The starting design is a 122-residue nanobody set against a bacterial endonuclease.

Target sequence: MHSYFVYIVSSRSRNLYTGVTNDLERRISQHKRGLVPGFTKHYRIHRLVYYEEFGDVRAAIEREKQVKHWNRQKRLALIEAQNPTWKDLTEFLFPKFKRTD

Starting nanobody: QVQLVESGGGVVQAGGSLRLSCAASGSLSNYGLLAWYRQAPGNVRRLVAAILSRSGIANYEDSVRGRFTISRDNAENTVSLQMNSLKPEDTAIYYCNVMGGRGGSLPPGSSWGQGTQVTVSS

Predicted structure:
Amino acid sequence: MHSYFVYIVSSRSRNLYTGVTNDLERRISQHKRGLVPGFTKHYRIHRLVYYEEFGDVRAAIEREKQVKHWNRQKRLALIEAQNPTWKDLTEFLFPKFKRTD
Amino acid sequence: QVQLVESGGGVVQAGGSLRLSCAASGSLSNYGLLAWYRQAPGNVRRLVAAILSRSGIANYEDSVRGRFTISRDNAENTVSLQMNSLKPEDTAIYYCNVMGGRGGSLPPGSSWGQGTQVTVSS
């Protein structure tokens, strides 16, 4: 069984990036370490503020495309519906990240 | 979309205990993270405890660590919050919610329930 994730990472000033991955822990670690080149590295976008899990890669890719086409206000509403305080979910999902406080 | 109903709130003296329960209209197994939040008067809703639905590993805000315990009952399809050593600053409306929807077609969000009021008197 394989899991696929559509996720949103945020900077502290709420610049957003939407991605898709089959290994959320590794991907978020890469974001936090600045190993994902381009926009997210430049703006320090590494706080995991939202995610969805899929069993089907096609469904995950279609969802990621859908969310990427949304305007900012719609993406903020998606995040705030379940994470209104914009907490970085990383340490709740992957306890070994606690060390990096 | 999952409907969530909180219960178990009430008025209690400082130092007392309450146990909150959250019932869901759909399977909580469809979500990776189950959580309790609270909203004190004049403040935003804040996460206080969360539990990984698969592993049962829990995490807490510092202000409640050691006093609150989040737990899940798979058979009853509920998530609970045991609150001990209650303080007046724990007074708030308490809500449950879910994150990390699974299965592809479930809306990731749910409507917030009405919550359950907890009032701690000195």
């Amino acid at each position: 069984m394989h899991s696929y994730f559509v996720y949103i990472v945020s900077s502290r000033s709420r610049n957003l990036y939407t991605g898709v991955t089959n290994d959320l822990e590794r991907r978020i670690s890469q974001h936090k370490r600045g190993l994902v080149p381009g926009f997210t590295k430049h703006y320090r976008i590494h706080r995991l503020v939202y995610y969805e899990e899929f069993g089907d890669v096609r469904a995950a890719i279609e969802r990621e495309k859908q969310v990427k086409h949304w305007n900012r206000q719609k993406r903020l509403a998606l995040i705030e519906a379940q994470n209104p305080t914009w907490k970085d979910l990383t340490e709740f999902l992957f306890p070994k990240f606690k060390r990096t406080d | 979309q999952v409907q969530l109903v909180e219960s178990g709130g009430g008025v209690v003296q400082a130092g007392g205990s309450l146990r909150l329960s959250c019932a869901a209209s759909g399977s909580l197994s469809n979500y990776g993270l189950l959580a309790w939040y609270r909203q004190a008067p004049g403040n935003v809703r804040r996460l206080v405890a969360a539990i990984l639905s698969r592993s049962g590993i829990a995490n807490y805000e510092d202000s409640v660590r050691g006093r609150f315990t989040i737990s899940r009952d798979n058979a009853e399809n509920t998530v609970s919050l045991q609150m001990n050593s209650l303080k007046p600053e724990d007074t708030a409306i308490y809500y449950c919610n879910v994150m990390g929807g699974r299965g592809g077609s479930l809306p990731p969000g749910s409507s917030w329930g009405q919550g359950t009021q907890v009032t701690v008197s000195s």

Residues are numbered sequentially along each chain, not by an antibody scheme. All structures and binding outcomes here are computed predictions; none comes from an assay.

The nanobody's Leu33 (CDR1), Leu47 (framework), Ala50 and Leu52 (CDR2) and Met99 (CDR3) gather around the target's helical Leu89, Phe92 and Leu93. Its Arg54 and Arg102 form salt bridges with target Glu53, on a strand, while its framework residues Tyr37 and Trp112 hydrogen-bond to the target backbone at Gln82 and Ala81.

## Design 1: position 52

Problem: CDR2's Leu52 rests against target Leu93. What does p.Leu52Val do?

Solution: Predicted affinity is higher, and this becomes the current lead. Valine still touches Leu93, so the contacts don't explain the gain, though a shorter side chain may fit more easily.

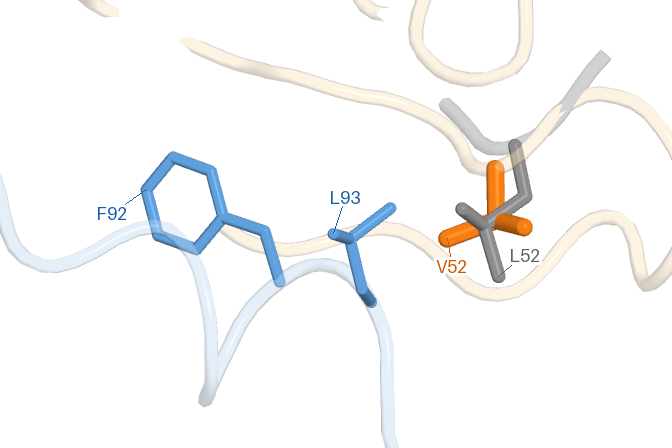
The p.Leu52Val edit beside target Phe92 and Leu93, with the old side chain gray, the new one orange and target residues blue. These views use one predicted model apiece and draw its polar contacts as dashes; the text goes by what most predictions agree on, which may be fewer bonds.

## Design 2: glycine at 106

Problem: In CDR3, Leu106 lies against target Arg63, Trp70 and Leu78. How does p.Leu106Gly fare?

Solution: Predicted affinity is about the same, so the lead stays. Glycine makes no lasting contact, suggesting that the leucine's packing adds little overall.

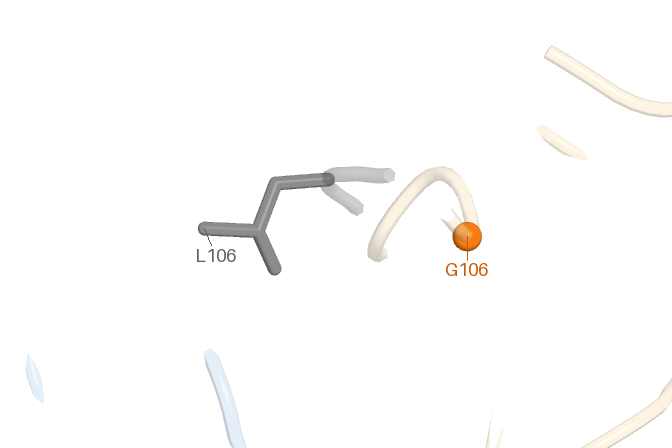
The p.Leu106Gly edit, with the old binder laid onto the new pose and no target residue near enough to draw.

## Design 3: positions 59, 99 and 109

Problem: CDR2's Asn59 touches target Phe92; in CDR3, Met99 meets target Gln82 and Leu89, and Gly109 grazes Ala81 and Gln82. What follows from p.Asn59Leu, p.Met99Tyr and p.Gly109Asn?

Solution: The trio is predicted to weaken binding sharply and is dropped. No reliable pose emerges. A rigid tyrosine might not fit where flexible methionine does, but no edit can be singled out.

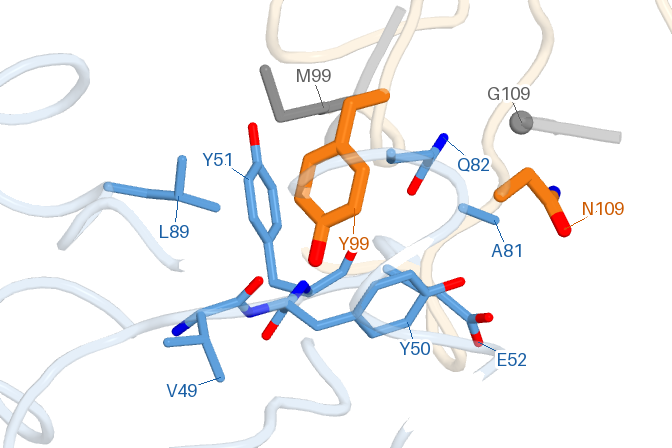
The p.Met99Tyr and p.Gly109Asn edits laid onto the earlier pose, near target Tyr51, Ala81, Gln82 and Leu89.

## Design 4: arginine at 106

Problem: The lead still has Leu106 against target Arg63, Trp70 and Leu78. What about p.Leu106Arg?

Solution: This edit is predicted to strengthen binding and joins the lead. Arginine holds no steady contact, but the binder's Gly103 and Gly104 gain backbone hydrogen bonds to target Gly55 and Asp56, and its Pro107 meets target Phe54. Since glycine here brings no gain, removing leucine is not enough; arginine may help the loop settle along the target.

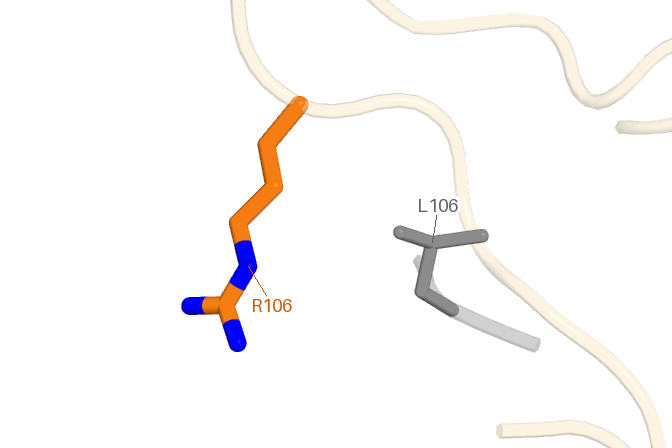
The p.Leu106Arg edit, with the old binder laid onto the new pose and no target residue within drawing range.

## Design 5: positions 59, 102 and 110

Problem: The binder's Asn59 touches target Phe92, while CDR3's Arg102 pairs with target Glu53 and its Ser110 hydrogen-bonds to target Gln82. How do p.Asn59Leu, p.Arg102Tyr and p.Ser110Tyr combine?

Solution: Predicted affinity is far lower, the pose is uncertain, and the lead stands. Tyrosine cannot make the salt bridge, but the other edits may matter as much.

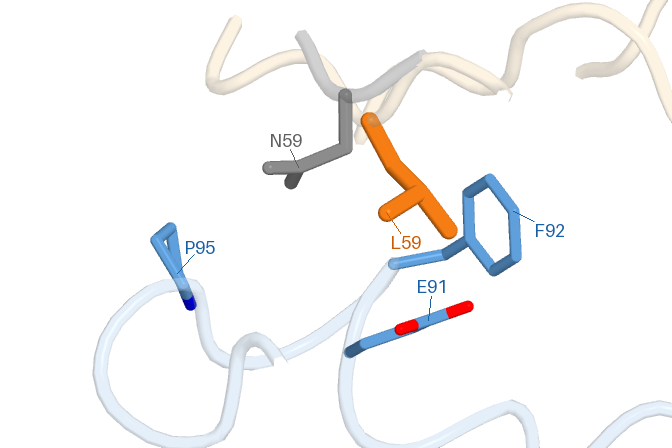
The p.Asn59Leu edit laid onto the earlier pose, beside target Glu91, Phe92 and Pro95.

## Design 6: positions 32 and 59

Problem: CDR1's Gly32 brushes target Tyr51, and CDR2's Asn59 touches target Phe92. What happens with p.Gly32Ala and p.Asn59Asp?

Solution: The pair is predicted to weaken binding greatly and is discarded. With no dependable pose, the cause is a guess: alanine may crowd CDR1, or aspartate may repel target Glu91.

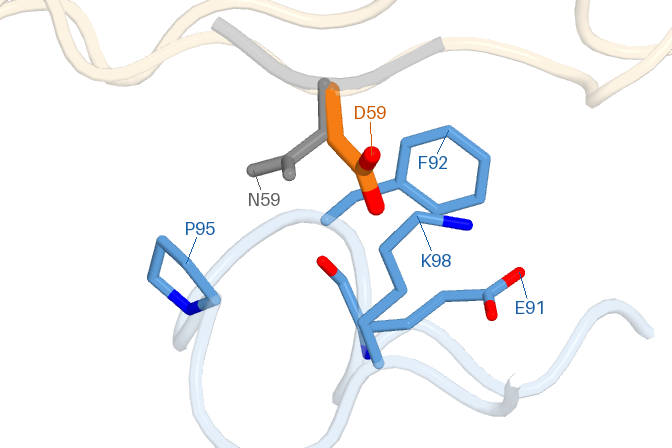
The p.Asn59Asp edit laid onto the earlier pose, near target Glu91, Phe92, Pro95 and Lys98.

## Design 7: phenylalanine at 33

Problem: CDR1's Leu33 sits on target Phe92 and Leu93. How does p.Leu33Phe compare?

Solution: Predicted affinity is lower, so leucine stays. The ring reaches target Leu89 and keeps Phe92 but gives up Leu93. Despite added contacts with target Asn83 and Pro84 elsewhere, its flat shape seems a poorer match for this hydrophobic patch.

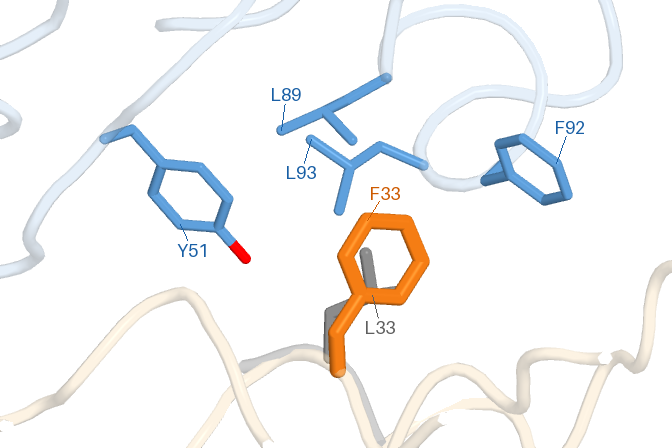
The p.Leu33Phe edit among target Tyr51, Leu89, Phe92 and Leu93.

## Design 8: positions 59, 101 and 104

Problem: The binder's Asn59 touches target Phe92, and CDR3's Gly101 and Gly104 bond backbone to backbone with target Glu53 and Asp56. What do p.Asn59Pro, p.Gly101Asp and p.Gly104Glu bring?

Solution: They are predicted to weaken binding and are not kept. Those contacts all survive, and Glu104 adds target Gly55. Two new negative charges beside an acidic stretch may be the cost, though the proline could also contribute.

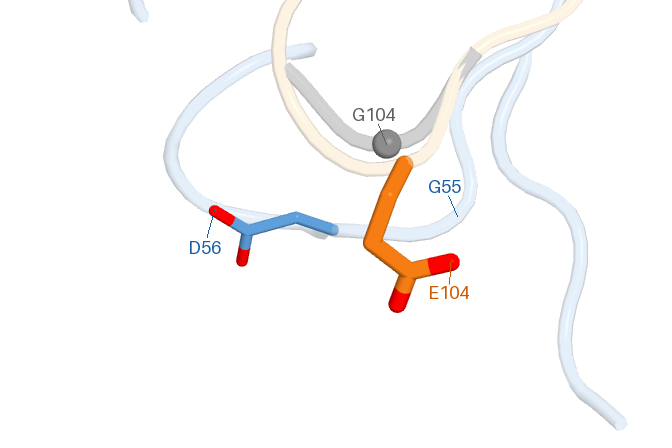
The p.Gly104Glu edit next to target Gly55 and Asp56.

## Design 9: positions 101 to 103

Problem: In CDR3, Gly101 and Gly103 bond to the backbone of target Glu53, Gly103 also to Gly55, and Arg102 supplies a salt bridge to Glu53. What comes of p.Gly101Lys, p.Arg102Asn and p.Gly103Tyr?

Solution: Predicted affinity is much lower, leaving the lead unchanged. Asn102 bonds to the Glu53 backbone and touches target Phe54, but Lys101 only skims the target and Tyr103 loses hold. The binder's Gly104 and Pro107 lose contacts too, so the loop probably no longer lies flush.

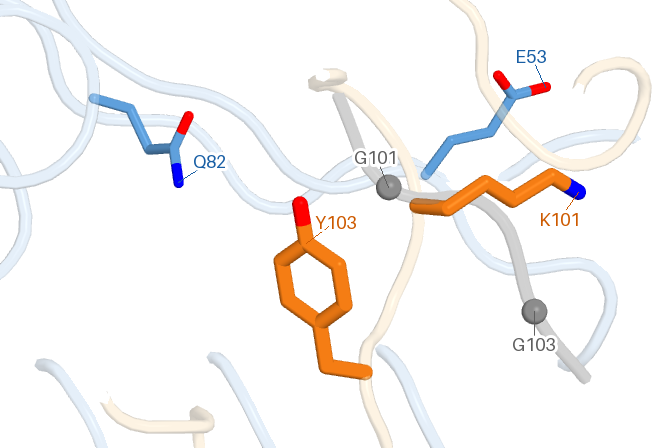
The p.Gly101Lys and p.Gly103Tyr edits, with target Glu53 and Gln82.

## Design 10: positions 33 and 52

Problem: The binder's Leu33 sits on target Phe92 and Leu93, which its Val52 now only grazes. What is the effect of p.Leu33Ile with p.Val52Asn?

Solution: Predicted affinity is higher, and both edits enter the lead. Ile33 covers target Leu89, Phe92 and Leu93 together, while Asn52 hydrogen-bonds to the backbone of the last two. The pose shifts: CDR2 reaches target Lys98, and the binder's Tyr37 trades its bond to target Gln82 for contact with Thr85. Fuller packing and new hydrogen bonds could both help.

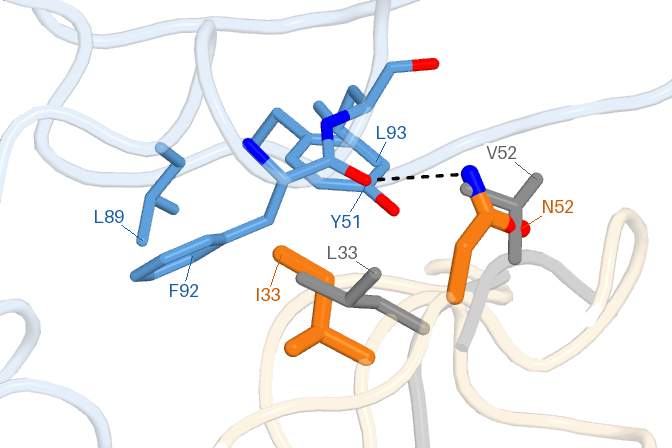
The p.Leu33Ile and p.Val52Asn edits around target Leu89, Phe92 and Leu93.

## Design 11: tyrosine at 57

Problem: CDR2's Ile57 leans on target Lys98. What does p.Ile57Tyr change?

Solution: Predicted affinity holds about level, and the edit is left out. Tyrosine adds contacts with target Phe92 and Pro95, but the binder's Asn52 loses its bond to Phe92, its Ala58 loses one to Lys98, and its Arg65 nears that like-charged lysine. These may cancel out.

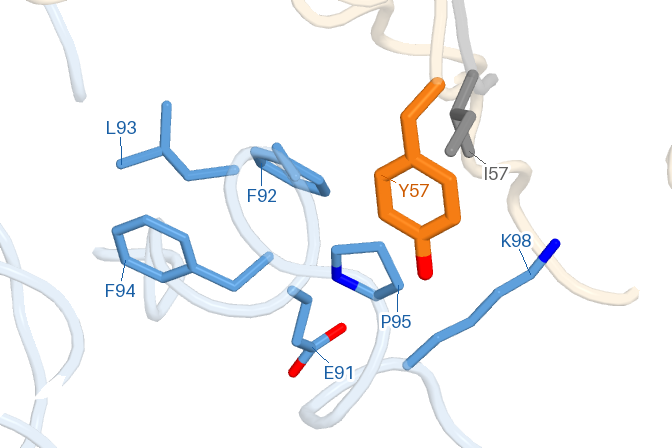
The p.Ile57Tyr edit near target Phe92, Pro95 and Lys98.

## Design 12: positions 55, 57 and 107

Problem: The binder's Ile57 leans on target Lys98, while its Ser55 (CDR2) and Pro107 (CDR3) now hold no steady contact. How do p.Ser55Thr, p.Ile57Gly and p.Pro107Gly fare?

Solution: Together they are predicted to strengthen binding, and all three are carried forward. Thr55 and Gly57 make no lasting contact, and Gly107 just brushes target Tyr50, Glu52 and Arg63. However, the binder's Met99 now reaches target Phe92, and its Ser105 backbone bonds to Arg63. A more flexible CDR3 may seat better, though no edit is tested alone.

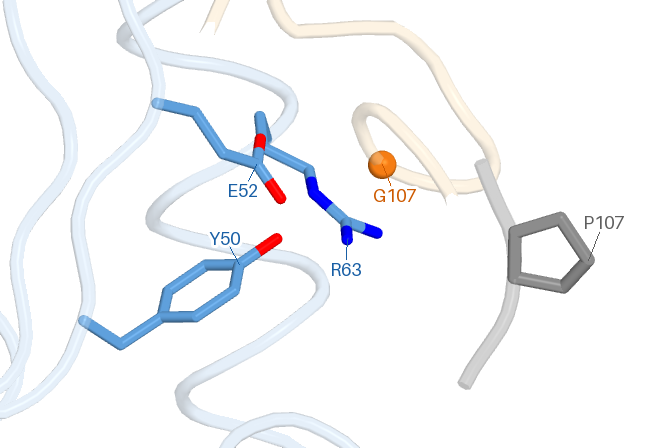
The p.Pro107Gly edit near target Tyr50, Glu52 and Arg63, with the old binder laid onto the new pose.

## Design 13: leucine at 33

Problem: The binder's Ile33 spans target Leu89, Phe92 and Leu93. What happens when p.Ile33Leu restores the starting residue?

Solution: Predicted affinity is far lower, so isoleucine remains. Leucine misses Leu89, and the binder's Met99 loses target Asn83 and Phe92, although its Arg102 regains the salt bridge to target Glu53. In this lead, isoleucine's branching close to the backbone seems to fit the patch and help position Met99.

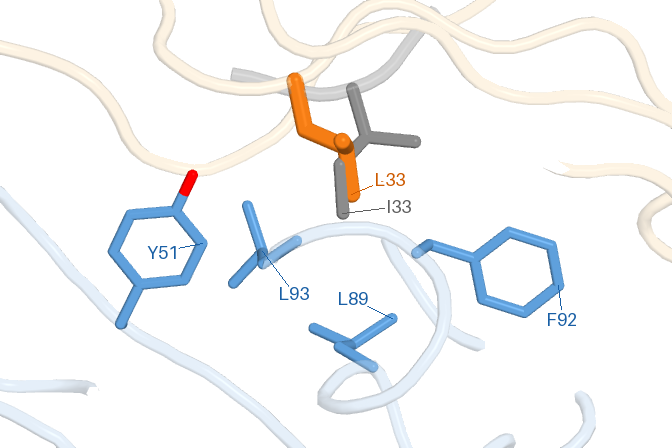
The p.Ile33Leu edit among target Tyr51, Leu89, Phe92 and Leu93.

## Design 14: proline at 103

Problem: CDR3's Gly103 shares a backbone hydrogen bond with target Glu53. What does p.Gly103Pro do?

Solution: It is predicted to weaken binding and is set aside. Proline touches target Phe54, but the Glu53 bond disappears, as do the binder's Ser105 bond to target Arg63 and Met99 contact with target Phe92. Proline has no backbone NH and restricts the chain's shape, which likely disrupts the pairing.

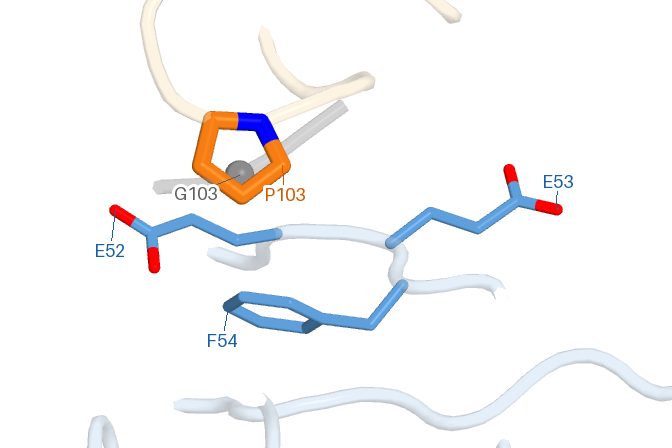
The p.Gly103Pro edit beside target Glu52, Glu53 and Phe54.

## Design 15: lysine at 59

Problem: CDR2's Asn59 still touches target Phe92. How does p.Asn59Lys compare on its own?

Solution: Predicted affinity is essentially unchanged, and the lead keeps asparagine. Lysine also lies against Phe92, although the binder's Met99 loses that contact. Asparagine thus appears replaceable, but this doesn't establish whether leucine, aspartate or proline would be tolerated.

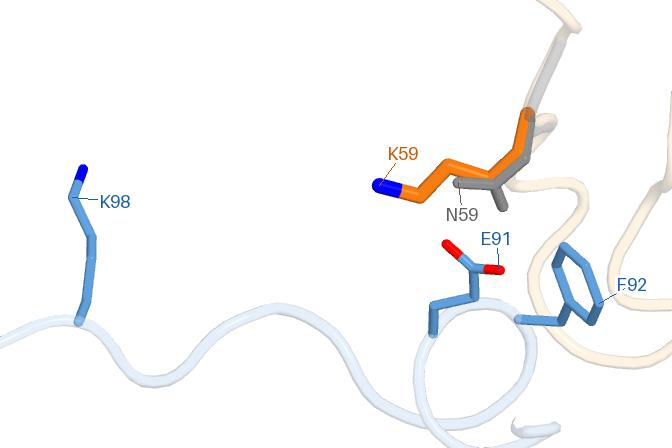
The p.Asn59Lys edit near target Glu91, Phe92 and Lys98.

## Design 16: positions 102, 103 and 105

Problem: In CDR3, Arg102 now only grazes target Glu53, while Gly103 and Ser105 use their backbones to bond to target Glu53 and Arg63. What follows from p.Arg102Lys, p.Gly103Arg and p.Ser105Pro?

Solution: Predicted affinity is lower, and none is adopted. Lys102 touches Glu53 and Arg103 keeps the backbone bond, but Pro105 loses Arg63. That lost bond is a plausible cause, as is reduced loop flexibility.

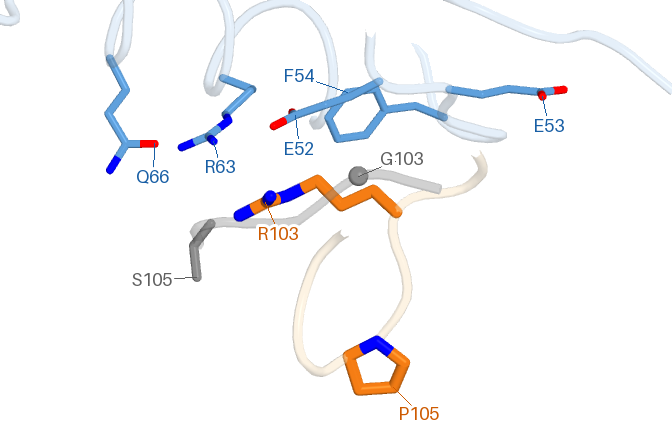
The p.Gly103Arg and p.Ser105Pro edits near target Glu53, Phe54, Arg63 and Gln66.

## Design 17: serine at 32

Problem: CDR1's Gly32 lightly touches target Tyr51 and Leu93. What is the effect of p.Gly32Ser?

Solution: This edit alone is predicted to weaken binding severely, so glycine stays. No trustworthy pose forms, as in the design carrying alanine here. The site may lack room for a side chain, or need a backbone shape that favors glycine.

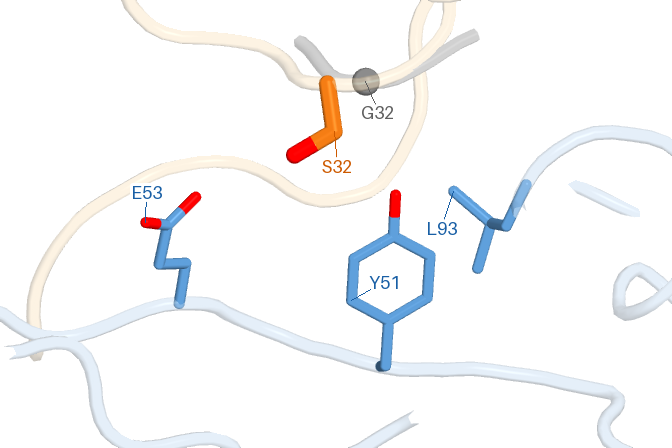
The p.Gly32Ser edit, with target Tyr51, Glu53 and Leu93.

## Design 18: leucine at 31

Problem: CDR1's Tyr31 makes only glancing contact with target Gln82. How does p.Tyr31Leu fare?

Solution: Predicted affinity is much lower, and tyrosine is retained. Leucine holds no steady contact, the binder's Ile33 loses target Leu89, and its Met99 loses target Gln82 and Asn83. The tyrosine probably braces the residues that do the packing.

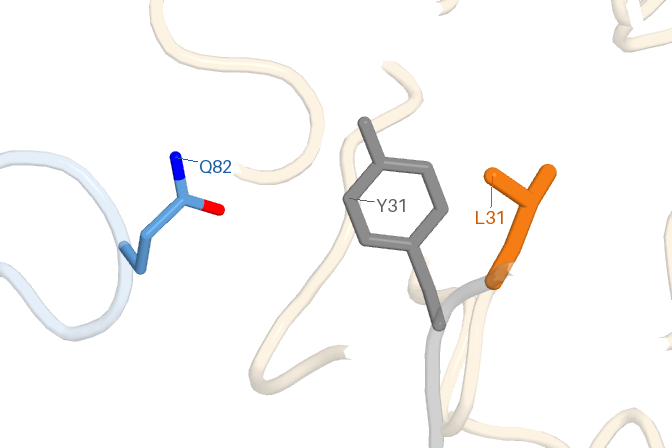
The p.Tyr31Leu edit, shown with target Gln82.

## Design 19: positions 101 and 105

Problem: CDR3's Gly101 and Ser105 make backbone bonds to target Glu53 and Arg63. What comes of p.Gly101Met with p.Ser105His?

Solution: The pair is predicted to weaken binding greatly and is dropped. Met101 keeps its bond and the binder's Arg102 regains its salt bridge, but His105 loses Arg63. CDR3 also gives up contacts with target Glu52, Gln82 and Phe92, suggesting that added bulk unseats the loop.

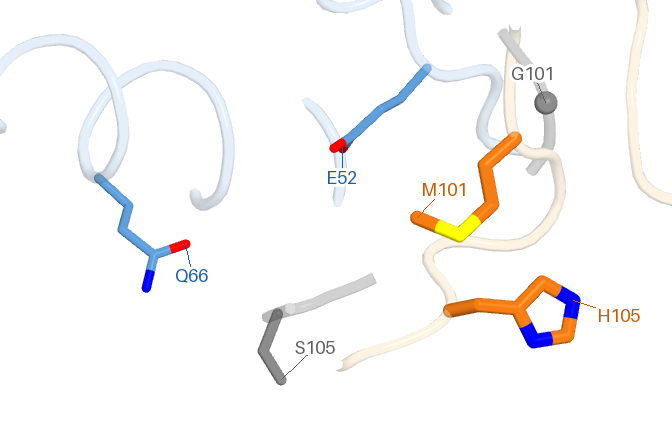
The p.Gly101Met and p.Ser105His edits, with target Glu52 and Gln66.

## What this target wants

Design 12 is the best overall, with a confidently modelled interface and predicted affinity far higher than the start. Relative to the starting nanobody, it carries p.Leu33Ile, p.Leu52Asn, p.Ser55Thr, p.Ile57Gly, p.Leu106Arg and p.Pro107Gly.

Final nanobody: QVQLVESGGGVVQAGGSLRLSCAASGSLSNYGILAWYRQAPGNVRRLVAAINSRTGGANYEDSVRGRFTISRDNAENTVSLQMNSLKPEDTAIYYCNVMGGRGGSRGPGSSWGQGTQVTVSS

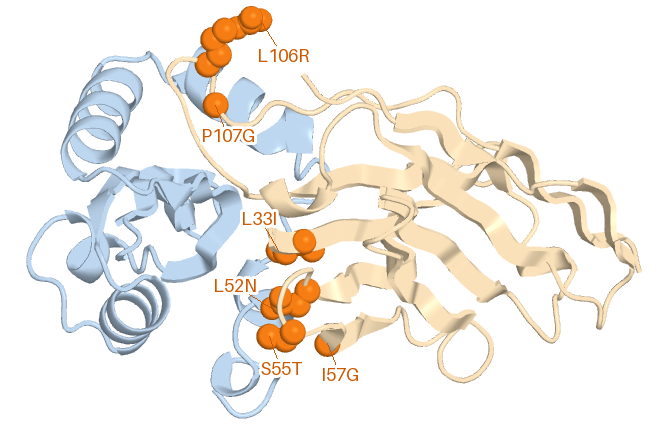
The whole final complex, with the target pale blue, the binder pale orange and side chains that differ from the start as orange spheres.

The predictions favor closely fitted hydrophobic side chains over target Leu89, Phe92 and Leu93. Isoleucine at binder position 33 covers all three, supported by Met99, Leu47 and Ala50. Beside them, the binder's small polar Asn52 bonds to the target backbone, while its Tyr31 and Gly32 appear to keep the arrangement in place.

Along target Glu53 and Arg63, the predictions favor a glycine-rich CDR3 that bonds through its backbone at positions 101, 103, 104 and 105. Arginine is preferred at binder position 106 despite showing no steady contact when introduced. The binder's Arg54 keeps a salt bridge to Glu53, and its Asn97, Gly100 and Trp112 hydrogen-bond to target Ala81 or Gln82. Binder positions 57 and 59 allow some variation.

The predictions argue against leucine or phenylalanine at binder position 33, leucine at 31, a side chain at 32 and proline at 103. On the weaker evidence of combined edits, they also argue against bulky or acidic replacements from 101 to 105, where the loop seems to need a close approach to the target.